User: The site on regulatory protein RecX mixes greasy leucines and phenylalanines with serines, backbone polar groups and basic side chains. How can a 73-residue minibinder cover the former while satisfying the latter?

Target: MTEKDSVTDKESLLLKAKSDALRLLSFSSRSVEELKKRLLMKKKYSVPLVEEVIESFKKQGLLDDVKFAKLYASSRVYSRPSGRRQLEIDLKRKGVSGQLIGETLKNLEDYDEKKIAKELVSTRFLKMAGLPREKKKARLYALLKRRGFGDDVIFSVFDELFKKEE

Starting binder: QKKMSRRLKRNRRLIRRILQNAPPNSPEALYIALQLLQAMFSESSSSEESEEEEEEIEEAWQLIRNFYLRYFA

Folding the sequences together gives this model.
Amino acid sequence: MTEKDSVTDKESLLLKAKSDALRLLSFSSRSVEELKKRLLMKKKYSVPLVEEVIESFKKQGLLDDVKFAKLYASSRVYSRPSGRRQLEIDLKRKGVSGQLIGETLKNLEDYDEKKIAKELVSTRFLKMAGLPREKKKARLYALLKRRGFGDDVIFSVFDELFKKEE
Amino acid sequence: QKKMSRRLKRNRRLIRRILQNAPPNSPEALYIALQLLQAMFSESSSSEESEEEEEEIEEAWQLIRNFYLRYFA
């Protein structure tokens, strides 16, 4: 194979990799790390070729982890109200760096962890009127822990919620 | 179902208009078109997707792919 044929083969593979990457982005927004992983899982592209696609897409504005993290976190809070711990786990699974996770959650508009926890349990609390106080606390604690809320937030919510109940 | 088909056709037409009117090599136009296509996939993700809905999504994809290959690849 001549050197000219080898260059042509690389350009053809690069074009196919870019098309595959664009298709993956057509299904959903993705972090740099997730797109890289999915391209490598196709087992058709070398690491250097995938890196070249990633750098191209970053320059073209098709990949931006700052935008991705903000949109993903906002969407997750809207669709399934969650505590900070669960959002951190979700973003980490999506390949977002720990520093960016912290910045994203600190700057997330209208994210009030305590308010979300209160809203999540309020209707359930009203439906528990016949239960002993300790049973209510146990059930609501388990719910909030499963949703990623920390003890400081949970007990702050309980102070308000059970204060009305004499 | 008929309301969802109208939304898919509207999004496909909007993708075409955005890409036809975009400056050459416009990364903003490509990004917006991708977001519209993502919305089309989201709306049609039910298990009973019709052939017409699949055709609309495939047509929208081809518009974006051809624009990318012409100006960005």
């Amino acid at each position: 194979m001549t050197e000219k044929d080898s260059v042509t083969d690389k350009e053809s593979l690069l074009l196919k990799a870019k098309s595959d990457a664009l298709r993956l982005l057509s299904f959903s927004s993705r972090s740099v790390e997730e797109l890289k992983k999915r391209l490598l899982m196709k087992k058709k592209y070398s690491v250097p070729l995938v890196e070249e696609v990633i750098e191209s897409f970053k320059k073209q504005g098709l990949l931006d982890d700052v935008k991705f993290a903000k949109l993903y976190a906002s969407s997750r809070v809207y669709s399934r109200p969650s505590g900070r711990r669960q959002l951190e786990i979700d973003l980490k699974r999506k390949g977002v760096s720990g520093q960016l996770i912290g910045e994203t959650l600190k700057n997330l508009e209208d994210y009030d962890e305590k308010k979300i926890a209160k809203e999540l349990v309020s209707t359930r609390f009203l439906k528990m009127a016949g239960l002993p106080r300790e049973k209510k606390k146990a059930r609501l604690y388990a719910l909030l822990k499963r949703r990623g809320f920390g003890d400081d937030v949970i007990f702050s919510v309980f102070d308000e919620l059970f204060k009305k109940e004499e | 179902q008929k309301k969802m088909s109208r939304r898919l056709k509207r999004n496909r037409r909007l993708i075409r208009r955005i890409l036809q009117n975009a400056p050459p090599n416009s990364p903003e136009a490509l990004y917006i078109a991708l977001q519209l296509l993502q919305a089309m996939f989201s709306e049609s993700s039910s298990s009973e997707e019709s052939e017409e809905e699949e055709e609309e999504i495939e047509e929208a994809w081809q518009l974006i792919r051809n624009f990318y290959l012409r100006y960005f690849a």

Advisor: Each mutant probes that balance against the parent sequence, meaning the best binder so far. Changes are always in the binder. All structures and binding effects here are predicted, not measured.

User: What's the likely effect of Leu34Pro/Glu58Tyr/Leu69Glu?

Advisor: Likely a large loss in binding. The binder's Leu34, in helix 2, rests against target Leu22 and Ser26, while its Glu58 and Leu69, in helix 3, only graze RecX. The mutant has no reliable placement. Proline plausibly disrupts helix 2, though the three changes cannot be separated.

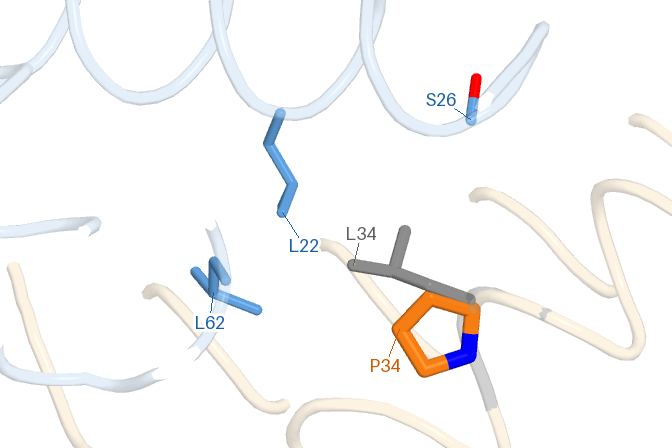
Leu34Pro overlaid on the parent pose near target Leu22, Ser26 and Leu62, with the old side chain gray, the new one orange and target residues blue. Throughout, dashed lines are the polar contacts of just the one model drawn; some don't hold up in repeat predictions, and the text doesn't count them.

User: I'm tempted to drop Gln38Asn. Would that mean missing a better binder?

Advisor: No, drop it; predicted binding declines. Gln38, in binder helix 2, hydrogen-bonds to the backbone of target Leu25 and lies against Ser26 and Ser28. The shorter asparagine keeps that bond and adds others, and binder Glu58 gains a salt bridge to target Arg23, so the contacts don't explain the decline.

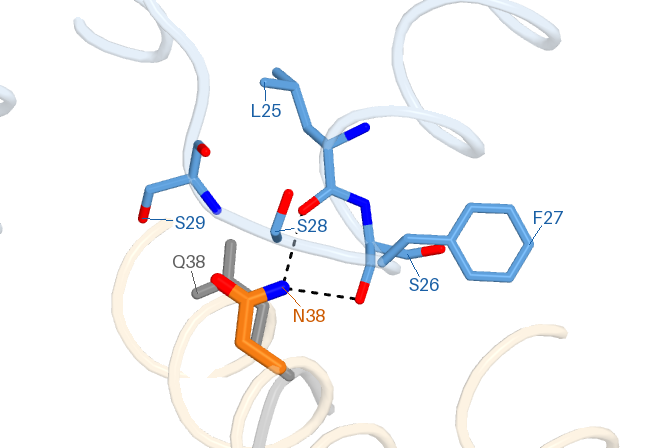
Gln38Asn beside target Leu25 through Ser29.

User: Does Pro27Ala/Gln38Thr/Phe41Thr improve binding?

Advisor: No, it is a predicted regression. In helix 2, position 27 still skims target Gln60, and both threonines hydrogen-bond to the target backbone. However, binder Phe41's packing against target Ser26 and Phe27 disappears. Losing that cover may outweigh the new bonds, although no change is isolated.

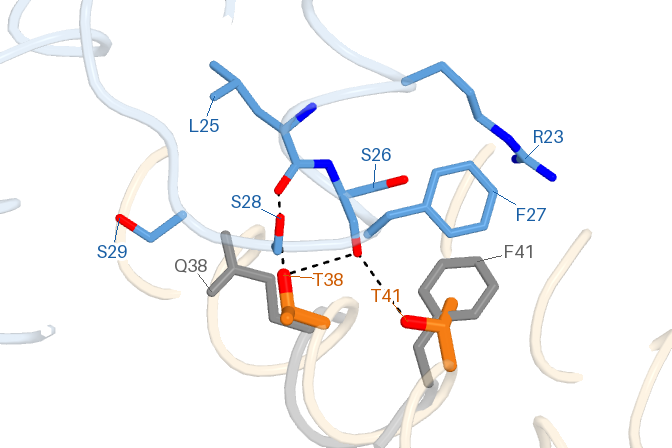
Gln38Thr/Phe41Thr near target Arg23 and Leu25 through Ser29.

User: Rate Tyr68Trp as positive, negative or null for affinity.

Advisor: Null, most likely. Tyr68, in binder helix 3, nestles among target Lys18, Leu22, Phe57 and Leu62. Tryptophan trades the last two for Leu15 and Ser19, and binder Arg65 loses its hydrogen bond to that serine. One aromatic footprint seems about as good as the other, so tyrosine stays.

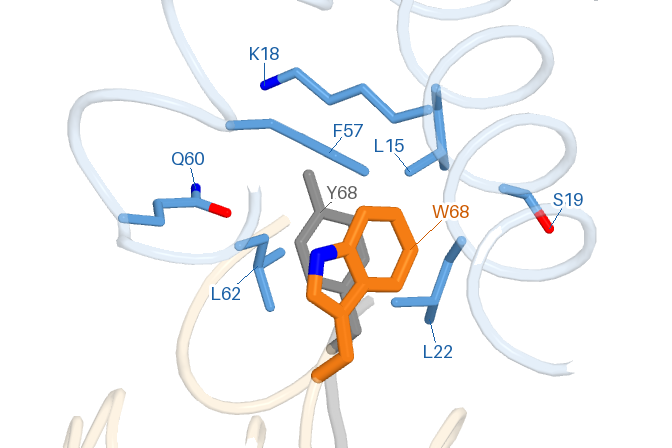
Tyr68Trp among target Leu15, Lys18, Ser19, Leu22, Phe57 and Leu62.

User: Which binds more tightly, Trp61Leu or the parent sequence?

Advisor: The parent sequence, by a wide predicted margin. Trp61, in binder helix 3, spreads across target Leu22, Arg23 and Ser26. With leucine, no convincing complex emerges, suggesting that a smaller hydrophobic group cannot replace the broad indole ring.

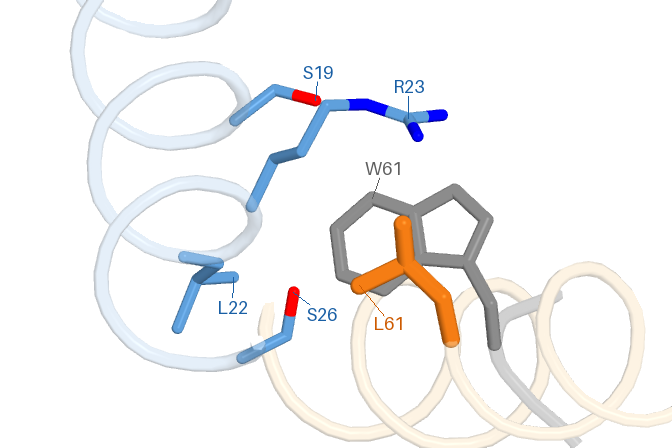
Trp61Leu facing target Ser19, Leu22, Arg23 and Ser26.

User: Comment on whether Leu34Tyr/Phe41Asn/Ile64Tyr favors binding.

Advisor: It strongly disfavors binding in the model. Binder Leu34 and, marginally, Ile64 meet target Leu22, while binder Phe41 covers target Phe27. The mutant's position is uncertain. Two tyrosines may crowd the leucine while asparagine strips away aromatic cover.

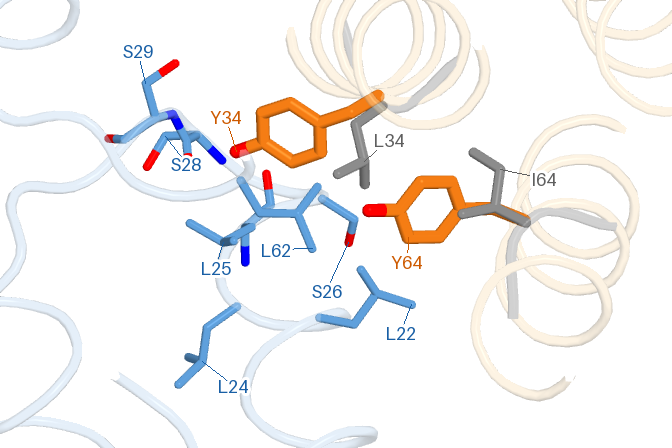
Leu34Tyr/Ile64Tyr overlaid on the parent pose near target Leu22, Leu25, Ser26 and Leu62.

User: What's the likely effect of Phe72Tyr?

Advisor: Likely no real change. Phe72, at the end of binder helix 3, leans on target Gln60 and hydrogen-bonds to it through its own backbone. Tyrosine keeps the packing without that bond, and its hydroxyl brings no evident benefit.

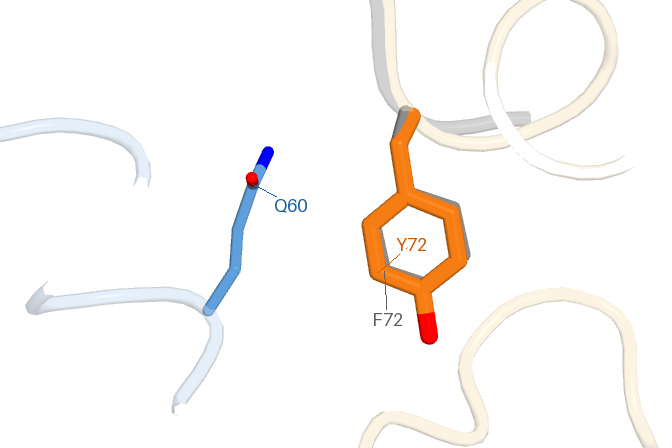
Phe72Tyr beside target Gln60.

User: Would dropping Phe41His mean missing a better binder?

Advisor: Yes, keep it; it is predicted to bind better and becomes the parent sequence. Histidine stays against target Phe27 but gives up phenylalanine's packing with target Ser26. A more polar ring may suit this partly polar spot. Binder Glu58 also pairs with target Arg23, but that salt bridge appears in weaker mutants too.

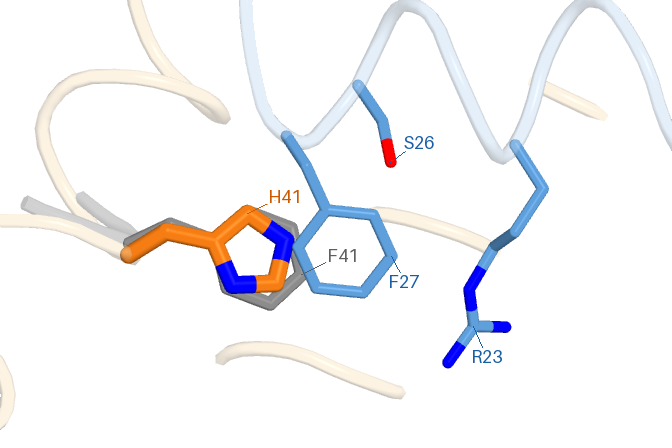
Phe41His near target Arg23, Ser26 and Phe27.

User: Is Leu37Ser/Gln38Asn/Ser47Ala an improvement?

Advisor: No; computed binding is neither better nor worse. Ser37, in binder helix 2, keeps leucine's contact with target Ser26 and adds a hydrogen bond to its backbone. Binder Asn38 bonds to target Ser28 and Ser29 instead of Leu25, and loop position 47 makes no lasting contact. The polar network rearranges without net gain.

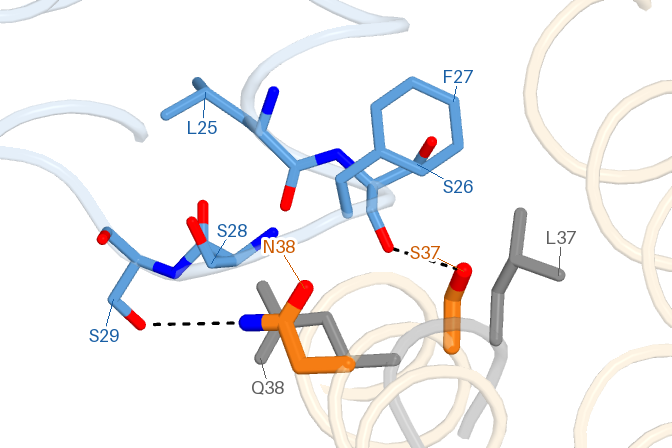
Leu37Ser/Gln38Asn along target Leu25 through Ser29.

User: Rate Leu37Ser alone for affinity.

Advisor: Null, most likely. Binder Ser37 and His41 both gain hydrogen bonds to the backbone of target Ser26. These may merely repay the cost of shedding water and losing leucine's bulk. The parent sequence stands.

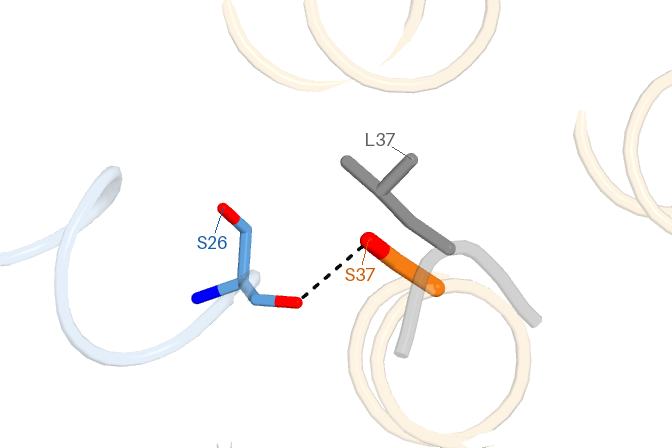
Leu37Ser against target Ser26.

User: Compare Gln35Met with the parent sequence: which binds more tightly?

Advisor: Neither; they look equivalent in the predictions. Gln35, in binder helix 2, has no persistent partner, and methionine only brushes target Ser29, probably burying too little surface to matter.

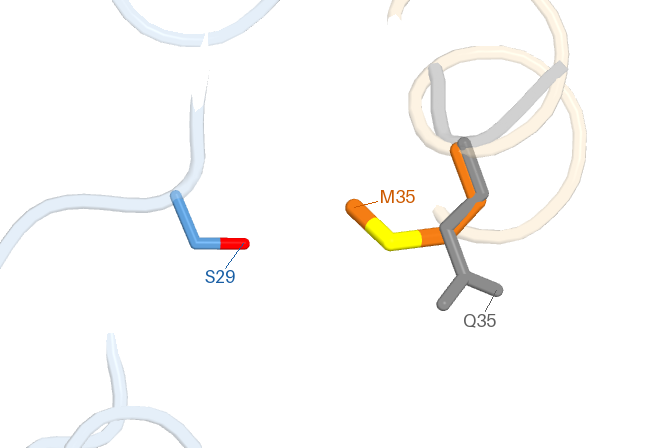
Gln35Met near target Ser29.

User: Does Pro27Glu/Leu30Phe/Leu37Asp favor or disfavor binding?

Advisor: It is expected to disfavor it heavily. These helix 2 positions face target Gln60, Leu62 and Ser26, respectively, and the mutant finds no dependable fit. Since serine is tolerated at 37, the trouble could be aspartate's charge beside the target backbone, though the other changes may contribute.

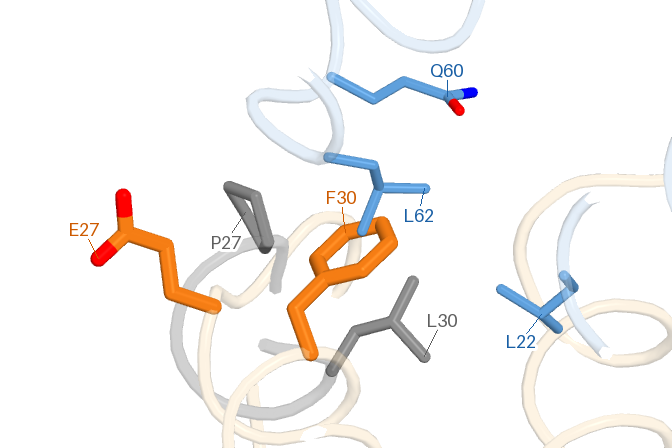
Pro27Glu/Leu30Phe overlaid on the parent pose near target Leu22, Gln60 and Leu62.

User: What's the likely effect of Tyr31Ile/Leu34Phe/Gln38Gly?

Advisor: Likely a large loss in binding. Binder Phe34 still meets target Leu22 and Ser26, but isoleucine loses tyrosine's contact with target Lys67, and glycine forfeits the hydrogen bond to target Leu25. Glycine may also loosen helix 2. Any of the three could share the blame.

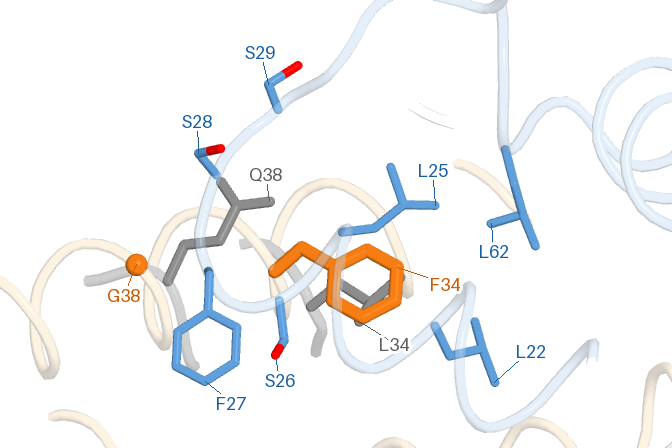
Leu34Phe/Gln38Gly near target Leu22, Leu25, Ser26 and Ser28.

User: If I skip Leu30Val/Leu37Ser/Phe72Leu, do I miss a better binder?

Advisor: Yes; modelled binding improves, and all three changes join His41 in the parent sequence. Valine retains contact with target Leu62, serine adds its bond to the target Ser26 backbone, and leucine keeps the backbone bond to target Gln60 without the ring's packing. Binder Pro27, Tyr31 and Leu34 now settle against target Gln60, Leu62 and Leu25, respectively. Smaller side chains may let helix 2 sit closer, although Leu37Ser alone is neutral.

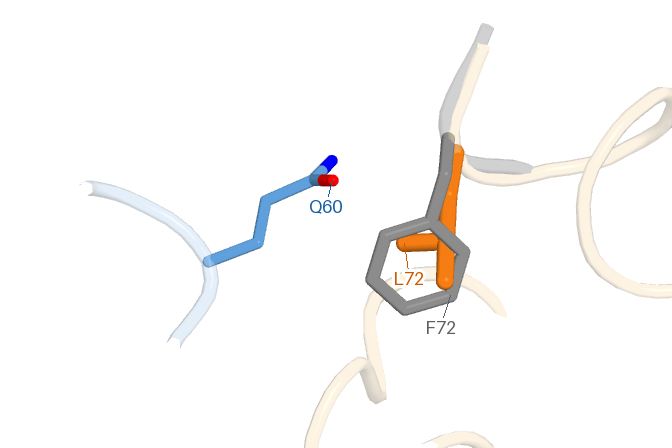
Phe72Leu beside target Gln60.

User: Does Tyr31Phe/Leu34Ala/Arg65Phe represent an improvement?

Advisor: No, a severe predicted regression. Binder Tyr31 covers target Leu62 and Lys67, binder Leu34 fits against target Leu22, Leu25 and Ser26, and binder Arg65 is peripheral. The mutant cannot be placed with confidence. Alanine may leave a central hollow, but its effect isn't isolated.

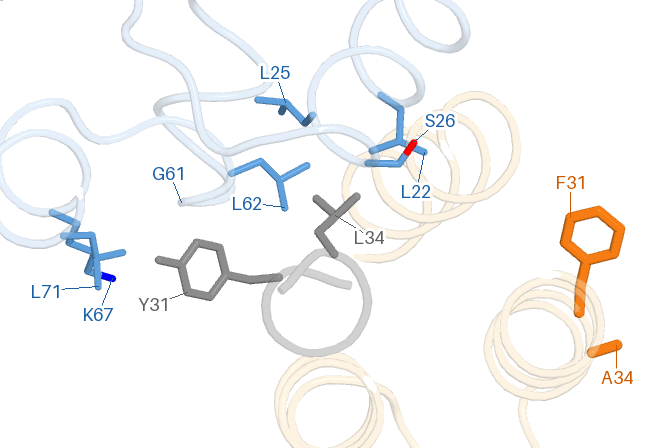
Tyr31Phe/Leu34Ala overlaid on the parent pose near target Leu22, Leu25, Leu62 and Lys67.

User: Is Pro27Gly/Gln38Asn/Arg65Leu positive, negative or null for affinity?

Advisor: Null, most likely. Glycine loosens the contact with target Gln60, asparagine shifts hydrogen bonding to target Ser28 and Ser29, and position 65 stays marginal. Binder Leu69 gains contact with target Leu15, while binder Ala73 loses its bond to target Lys18. The trades appear to cancel.

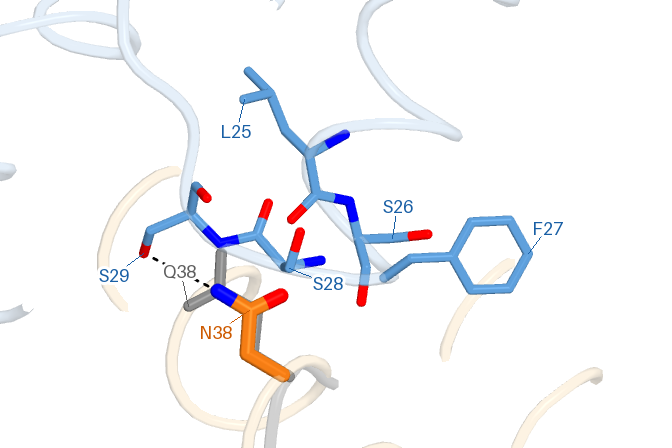
Gln38Asn along target Leu25 through Ser29.

User: Which binds more tightly, Ser5Ala or the parent sequence?

Advisor: Neither, as computed. Position 5 lies in binder helix 1, where neither serine nor alanine steadily engages RecX.

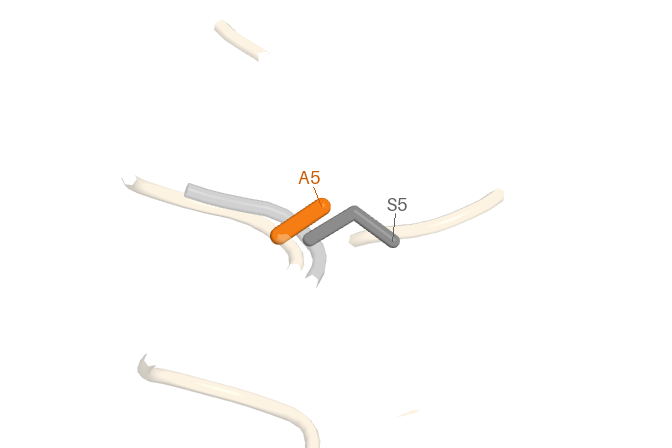
Ser5Ala, with no target residue close enough to draw.

User: Comment on whether Gln38Asn/Ala39Glu/Glu53Ser favors or disfavors binding.

Advisor: It is predicted to do neither. Binder Gln38's hydrogen bonds to target Leu25 and Ser26 give way to asparagine's bonds to Ser28 and Ser29. Binder positions 39 and 53 stay off the interface, which may explain why moving a charge matters little.

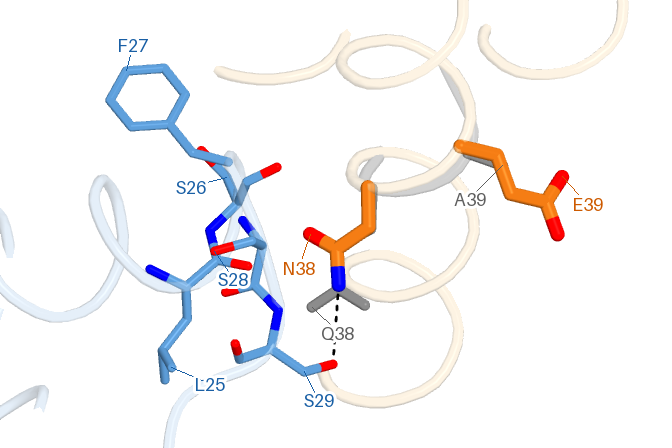
Gln38Asn/Ala39Glu with target Leu25 through Ser29.

User: What's the likely effect of Lys2Thr/Gln38Asn/Ser42Ala?

Advisor: Likely no real change. Asparagine again bonds to the backbone of target Ser28 rather than Leu25, apparently a fair substitute, and binder positions 2 and 42 lack stable target contacts before and after.

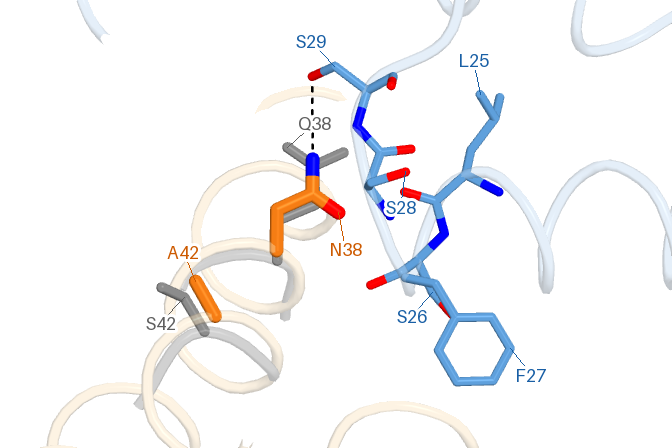
Gln38Asn/Ser42Ala with target Leu25 through Ser29.

User: Which design comes out best?

Advisor: The best predicted binder is the starting sequence with Leu30Val/Leu37Ser/Phe41His/Phe72Leu, and its interface is modelled with confidence.

Final binder: QKKMSRRLKRNRRLIRRILQNAPPNSPEAVYIALQLSQAMHSESSSSEESEEEEEEIEEAWQLIRNFYLRYLA

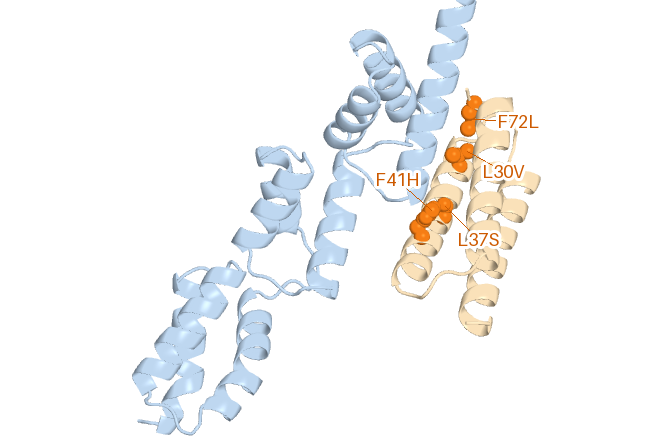
The final complex, with the target pale blue, the binder pale orange and side chains that differ from the start as orange spheres.

User: So what does this target want from a binder?

Advisor: The predictions favor a hydrophobic center on helices 2 and 3. Binder Leu34, Trp61, Ile64 and Tyr68 surround target Leu22, while binder Val30 and Tyr31 cover target Leu62. The clearest case is for a broad ring at 61, whereas 68 accepts tyrosine or tryptophan. Every mutant replacing Leu34 fares far worse, though always with other changes present.

Along target Leu25 to Ser29, they favor neutral polar side chains: histidine at binder position 41, an amide at 38, and serine at 37 when combined with smaller hydrophobic residues at 30 and 72. Glutamine is the safer amide, since asparagine hurts the starting binder and looks neutral only in mutants carrying Ser37 and His41. Binder Glu58 offers a complementary charge to target Arg23.

They argue against shrinking Trp61 and, less directly, against proline or glycine in the middle of helix 2, extra bulk at 30 or 34, and a negative charge at 37.